User: The target is Stress-response A/B barrel domain-containing protein, from Rhodococcus.

Target sequence: MSDHPTITLPPSAVVHSVTISWKDGVGPDHGVRVAAALNSYAVTVPGLLFYHAGPDLGLRENTADFGIVALFDNRDNYVTYARDAQHQAIIAELVAPNARERISAQAAFSGSLPLSPSTPVNT

Starting nanobody, numbered sequentially along its chain: QLQLVESGGGLVQAGGSMRLSCAASGSISSYLMGWHRQAPGKQRELVAAIFGGSTSYDDSVKGRFTISRDNTKNTVYLQMNSLKVEDTAVYYCARIGLFQRELNYWGQGTQVTVSS

Predicted structure:
Amino acid sequence: MSDHPTITLPPSAVVHSVTISWKDGVGPDHGVRVAAALNSYAVTVPGLLFYHAGPDLGLRENTADFGIVALFDNRDNYVTYARDAQHQAIIAELVAPNARERISAQAAFSGSLPLSPSTPVNT
Amino acid sequence: QLQLVESGGGLVQAGGSMRLSCAASGSISSYLMGWHRQAPGKQRELVAAIFGGSTSYDDSVKGRFTISRDNTKNTVYLQMNSLKVEDTAVYYCARIGLFQRELNYWGQGTQVTVSS
Repeated sequence: MSDHPTITLPPSAVVHSVTISWKDGVGPDHGVRVAAALNSYAVTVPGLLFYHAGPDLGLRENTADFGIVALFDNRDNYVTYARDAQHQAIIAELVAPNARERISAQAAFSGSLPLSPSTPVNT
Repeated sequence: QLQLVESGGGLVQAGGSMRLSCAASGSISSYLMGWHRQAPGKQRELVAAIFGGSTSYDDSVKGRFTISRDNTKNTVYLQMNSLKVEDTAVYYCARIGLFQRELNYWGQGTQVTVSS
């Protein structure tokens, strides 16, 4: 019986998480536009192993409006991402003018993560 | 955008060896890189992956295949030993995203044919 293949991350890996709440009057499509810009930008980021940005699902009360989760291979690549001009331009143009609140944390992560054993033919 | 070009494929007899190369258009030192393969009528499947000093292999190739990389040449290698007819496939180099196809980039592939 074979296990799913895994890859072990060095102990320097960083989980970056962000929550955003929008100002009053920001429409329901804004989070979708922000997610599209950020997820597209993520493709270009060195050291980025996982990235997802998207609107809150509304599953509980007292939640933010938008979330981001990213996994970086190390702290330096997180810092490079945080300072990157394209990233900062997206924040300045789409996030900062519309955000009531933005809170983030960067936590250490280590361990082994599964890899997908196959890719469907039609994707 | 990162471009990946595979080379080194061809025809080889069973029991033989072959090394595939994947030249990247830029730095690969911070990417999860891998080799996938696709035989006719089958799904593209992971063969091997490398990230930093960590490697991972599909059970069907363990002990026979070795993934490695040279960051100064922006190149990933797949050394294939003790080749079997069932290893016949198109082999693709990839930058791999964990759980996300949006982060994946693929080369155009190189054919490996193992004859008995």

Expert: All structures and outcomes here are computed predictions, unverified by measurement.

User: What does S30H do in the binder's CDR1?

Expert: Predicted affinity is about the same. Ser30 rests against target Pro46 and hydrogen-bonds with Asn77 and the Gly47 backbone. Histidine keeps the Asn77 bond and trades the other contacts for a bond to target Asp73, apparently an even exchange. The starting design remains the running best.

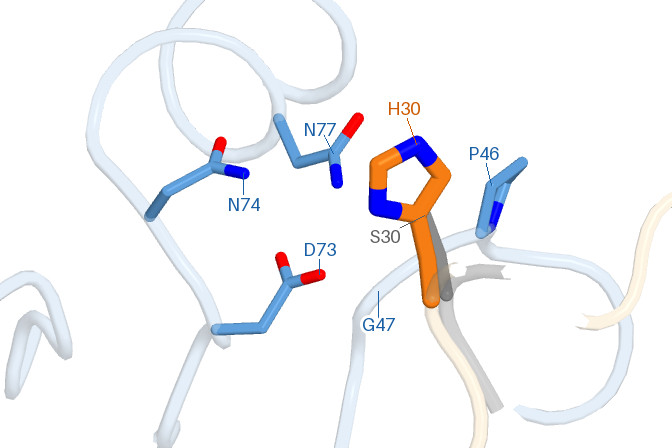
S30H near target Pro46, Gly47, Asp73 and Asn77, with the old side chain gray, the new one orange and target residues blue. These views use one predicted model apiece and draw its polar contacts as dashes; the text counts only contacts that most of the models share.

User: What about F99R, in CDR3?

Expert: Predicted affinity falls, so Phe99 stays. Its ring lies against target Phe50 and Pro114, whereas the arginine variant cannot be placed reliably. A charged side chain is probably a poor match for that nonpolar surface.

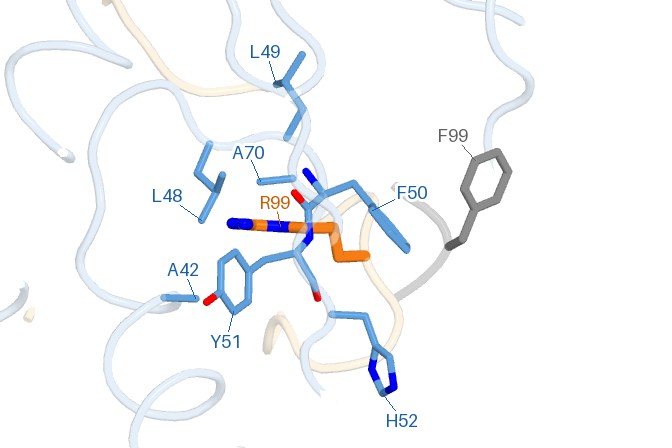
F99R laid onto the earlier design's pose, near target Leu49, Phe50 and Tyr51.

User: And Y105T, further along CDR3?

Expert: There is little change in predicted affinity. Tyr105 packs against target Val43, while threonine finds no lasting contact, and the backbone bond from binder Ser30 to target Gly47 also goes. The ring seems dispensable, but the running best is unchanged.

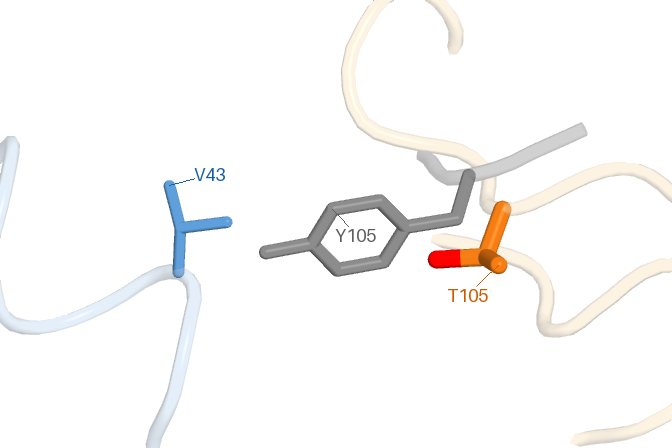
Y105T beside target Val43.

User: How does F99L/R101P fare in the same loop?

Expert: Predicted affinity rises, making this the running best. Leu99 keeps the contact with target Pro114 but loses Phe50. Arg101 only grazes target Pro120, and proline has no steady partner. Binder Phe51 also loses target Leu9. These contacts don't explain the gain. Proline may stiffen the loop, but neither mutation can be credited alone.

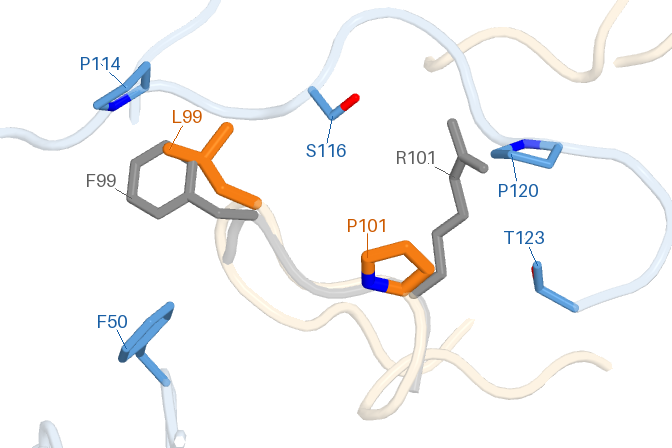
F99L/R101P with target Phe50, Pro114 and Pro120.

User: On that background, what does L32Y do in CDR1?

Expert: It is expected to reduce affinity sharply. Leu32 sits against Ile7 on a target strand, and with tyrosine no dependable binding arrangement emerges. Either the ring or its hydroxyl could be hard to accommodate, and leucine stays.

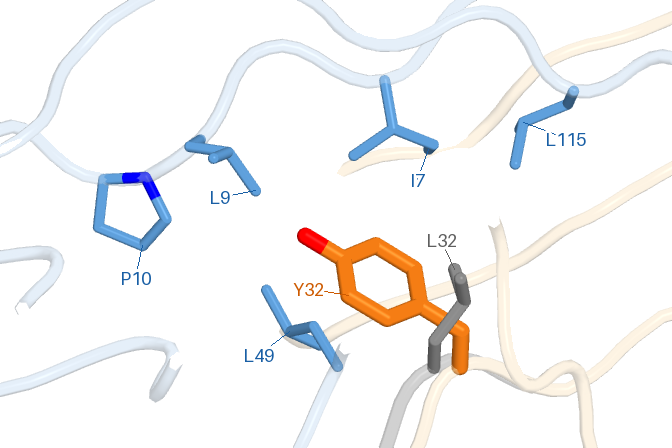
L32Y among target Ile7, Leu9 and Leu49.

User: And L32F?

Expert: Predicted affinity is again far lower. The packing of Leu32 against target Ile7 gives way to an uncertain pose, and the mutation is dropped. Phenylalanine has no hydroxyl, so the bulk or shape of the ring is the likelier problem in both trials.

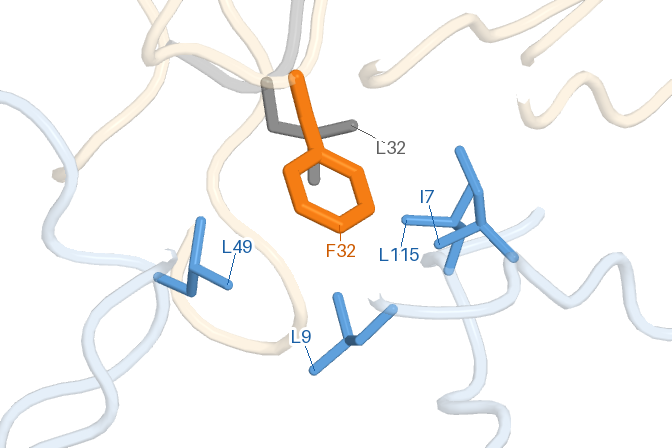
L32F among target Ile7, Leu49 and Leu115.

User: What happens with S56Y/L98T, spanning CDR2 and CDR3?

Expert: Predicted affinity falls steeply, and neither mutation is kept. In the running best, Ser56 hydrogen-bonds to the backbone of target Thr6, while Leu98 pairs backbones with target Leu49 and packs against Leu49 and Leu113. The variant's position is unresolved. Crowding at 56, lost nonpolar surface at 98, or both could be responsible.

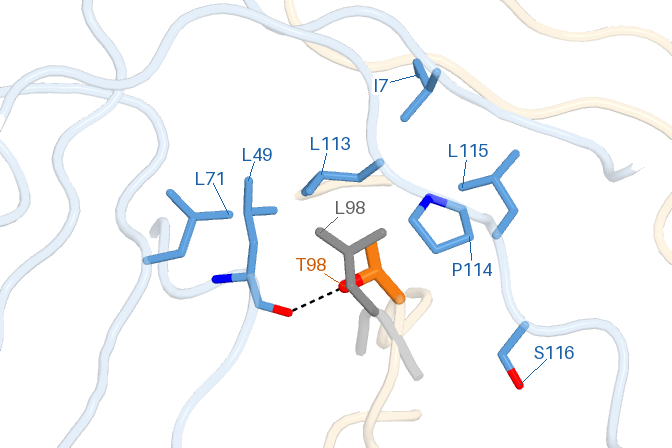
L98T near target Leu49, Leu71 and Leu113.

User: What does N104T do in CDR3?

Expert: It lowers predicted affinity, so Asn104 stays. The asparagine only brushes target Thr119, and the threonine variant has no trustworthy placement. So faint a contact doesn't account for the loss.

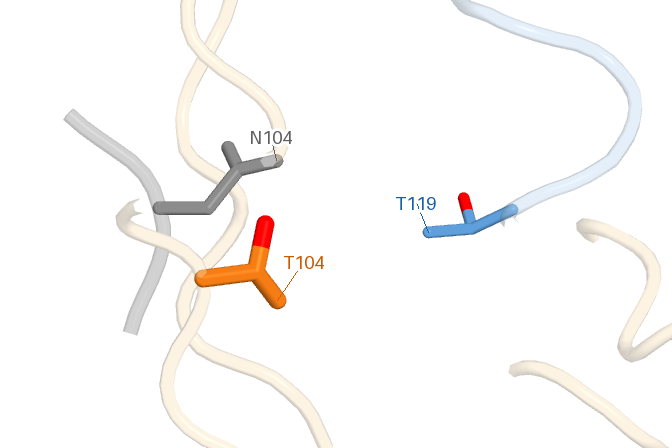
N104T beside target Thr119.

User: How about Y31L, in CDR1?

Expert: Predicted affinity is lower. Tyr31 lies against Pro46 in a target loop, whereas leucine merely skims target Gly47 and Asp73. Binder Leu103 also loses target Ala42. Aromatic faces often pair well with proline rings, which may be the advantage of the retained tyrosine.

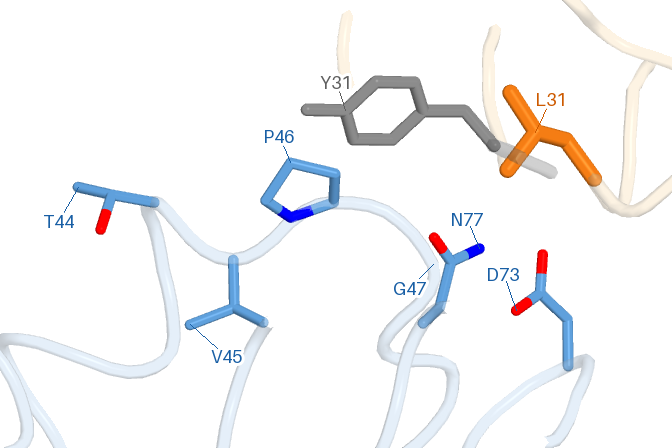
Y31L near target Pro46, Gly47 and Asp73.

User: What comes of L103Y, in CDR3?

Expert: Predicted affinity holds roughly level, and the running best stands. Leu103 touches target Ala42, Val43 and Phe50, of which tyrosine keeps only Val43. Meanwhile binder Phe51 gains target Leu9 and binder Leu99 gains target Phe50, which may compensate.

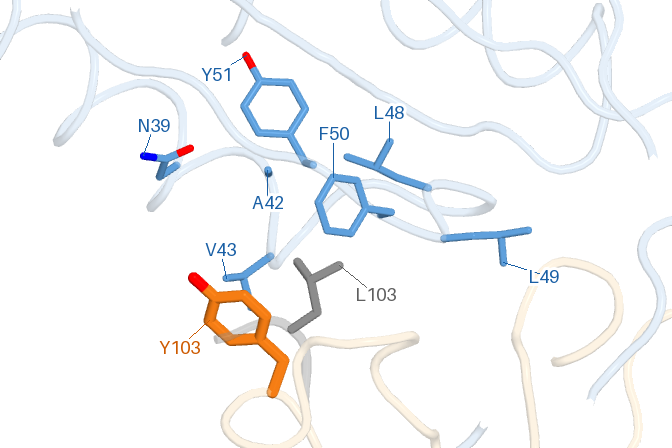
L103Y with target Ala42, Val43 and Phe50.

User: And its neighbor, E102F?

Expert: This mutation is expected to reduce affinity and is not kept. Glu102 hardly reaches target Val43, while phenylalanine packs against it. Binder Phe51 gains target Leu9, but binder Leu103 loses target Phe50. The ring may disturb the loop by more than its new contact is worth.

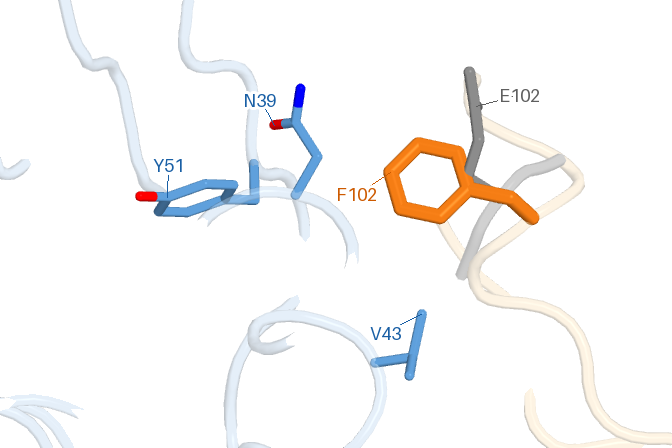
E102F near target Asn39, Val43 and Tyr51.

User: What is the effect of L98E?

Expert: Predicted affinity drops by a large margin, so Leu98 remains. It nestles against target Leu49 and Leu113, while the glutamate variant settles into no clear pose. Burying a carboxylate among leucines would cost it its water without supplying an opposite charge, a plausible cause.

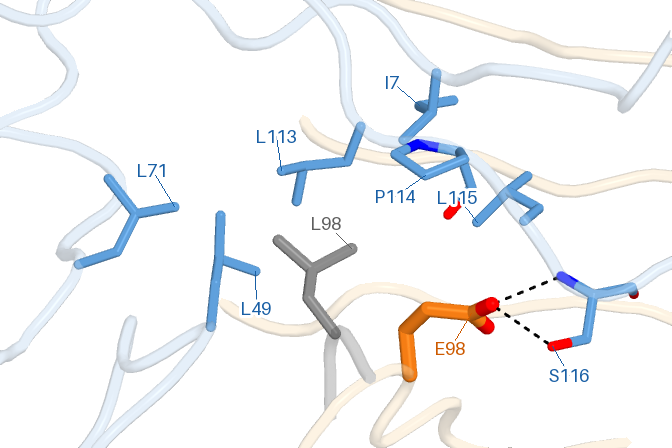
L98E among target Leu49, Leu71 and Leu113.

User: How does S30F/E102D compare with the running best?

Expert: Its predicted affinity is lower, and both mutations are set aside. Ser30 hydrogen-bonds with target Gly47 and Asn77, and Glu102 just grazes target Val43. The variant's contacts are uncertain. A phenylalanine side chain cannot hydrogen-bond as serine does, but the shorter acid at 102 may matter too.

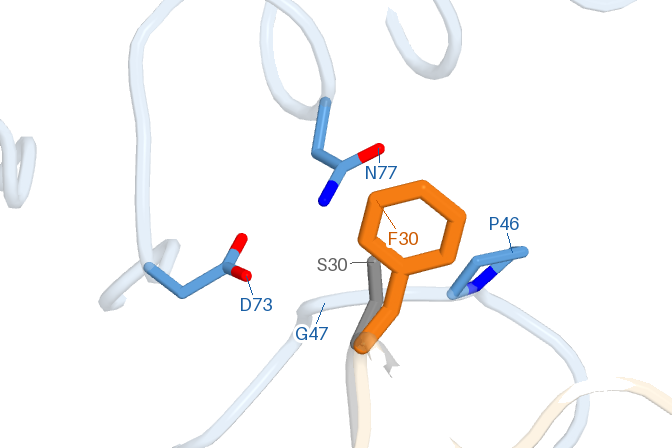
S30F near target Pro46, Gly47 and Asn77.

User: What about L98I?

Expert: Predicted affinity is essentially unchanged. Like leucine, isoleucine pairs backbones with target Leu49 and packs against Leu49 and Leu113. Binder Phe51 gains target Leu9, while binder Ser30 and Leu103 lose target Gly47 and Ala42, respectively. The site appears to accept either aliphatic shape, and the running best keeps Leu98.

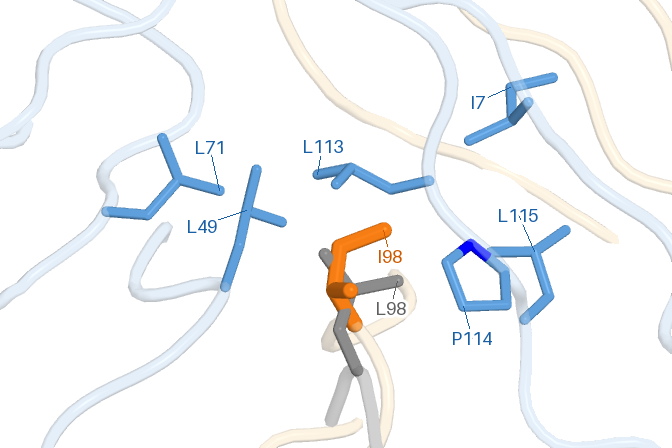
L98I among target Ile7, Leu49 and Leu113.

User: What does the trial of S54I/N104L show?

Expert: Predicted affinity is much lower, so the pair is dropped. Ser54, in CDR2, fits against target Ile7 and Thr8 and hydrogen-bonds to the Thr8 backbone, while Asn104 scarcely meets target Thr119. The variant cannot be positioned with confidence. Losing the small polar serine may hurt, but replacing Asn104 alone is also unfavorable in N104T.

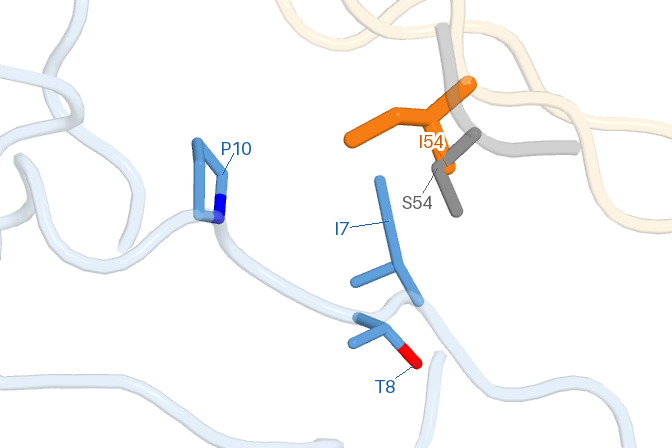
S54I beside target Ile7, Thr8 and Pro10.

User: And S56Q/N104Y?

Expert: Predicted affinity falls, and the running best stands. The pair alters both the serine bonded to target Thr6 and the asparagine near target Thr119, leaving no reliable picture of the new contacts. Both replacements are larger, but their effects cannot be separated.

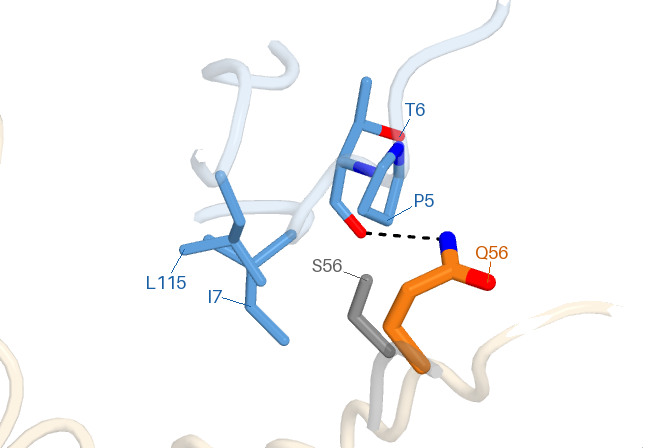
S56Q near target Pro5, Thr6 and Ile7.

User: What does S56M do by itself?

Expert: It is expected to reduce affinity, so serine stays. Methionine has no hydroxyl to offer the backbone of target Thr6, and the variant's pose is doubtful. This suggests a preference for a small hydrogen-bonding residue, consistent with the paired trials containing tyrosine or glutamine here.

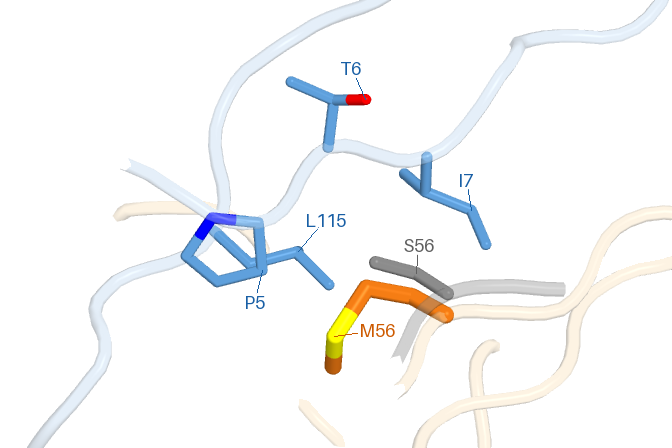
S56M near target Pro5, Thr6 and Leu115.

User: How does G97F fare, in CDR3?

Expert: Predicted affinity is higher, and G97F joins F99L/R101P in the running best. Gly97 has only a glancing contact with target Leu49, whereas phenylalanine packs against Val43 on a target helix. Binder Pro101 now meets target Ser116 and Thr119, though binder Leu103 loses target Ala42 and Phe50. The ring plausibly fills unused space and shifts how the loop sits.

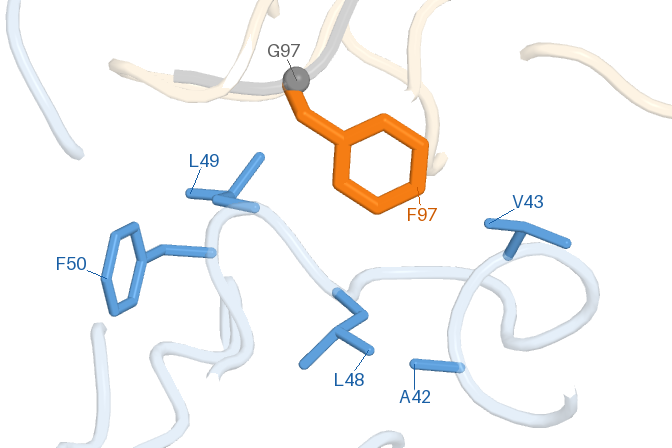
G97F with target Ala42, Val43 and Leu49.

User: And F51L, in CDR2?

Expert: This mutation is expected to enhance affinity and enters the running best. Phe51 contacts target Ile7, Pro10, Leu49 and Asp73. Leucine keeps the nonpolar partners and exchanges Asp73 for Leu9. The smaller, branched side chain probably fits this hydrophobic cluster better, without pressing on a charged residue.

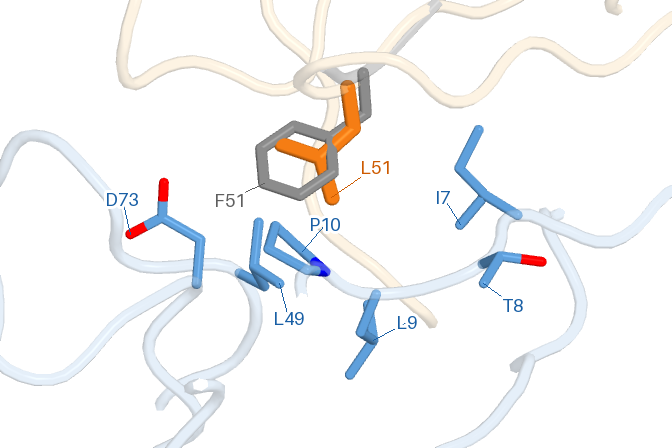
F51L among target Ile7, Leu9, Pro10, Leu49 and Asp73.

User: Which design ranks highest overall?

Expert: The variant carrying F51L/G97F/F99L/R101P, whose predicted affinity is far higher than that of the start and whose interface is modelled with confidence.

Its sequence: QLQLVESGGGLVQAGGSMRLSCAASGSISSYLMGWHRQAPGKQRELVAAILGGSTSYDDSVKGRFTISRDNTKNTVYLQMNSLKVEDTAVYYCARIFLLQPELNYWGQGTQVTVSS

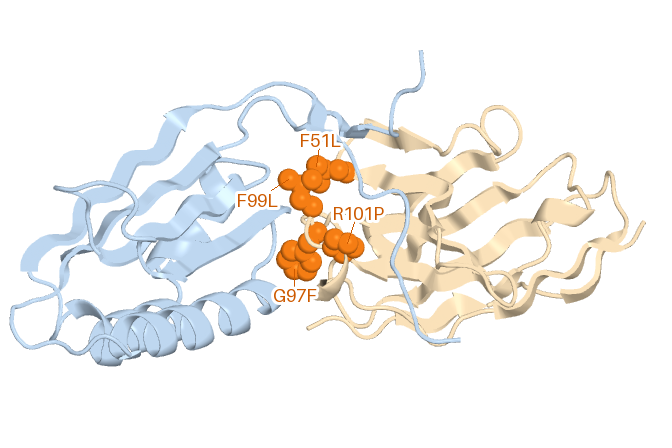
The whole final complex, with the target pale blue, the binder pale orange and side chains that differ from the start as orange spheres.

User: What does this target want from a binder?

Expert: The predictions favor nonpolar side chains sized to each site. Binder Leu51 suits the cluster of target Ile7, Leu9, Pro10 and Leu49, and leucine or isoleucine at binder position 98 suits target Leu49 and Leu113. Binder Phe97 covers target Val43 alongside binder Leu103. Binder Leu99 and Pro101 are favored as a pair, the former against target Phe50 and the latter against target Ser116 and Thr119. At binder position 31, tyrosine is preferred to leucine against target Pro46.

Around this packing, the modelled interface uses hydrogen bonds to the target's backbone. Binder Ser54 and Ser56 reach target Thr8 and Thr6, binder Arg95 reaches target Val43, Val45 and Leu48, and binder Gln100 reaches target Tyr51. Binder position 30 accepts serine or histidine, both bonded to target Asn77. The framework contributes too, with binder Gln43, Arg44 and Leu46 lying along the target's loop from Leu115 to Val121.

On the binder, the predictions argue against aromatic rings at 32, glutamate at 98, arginine at 99, phenylalanine at 102 and larger residues at 56. They also favor keeping Asn104, although its contacts do not show why.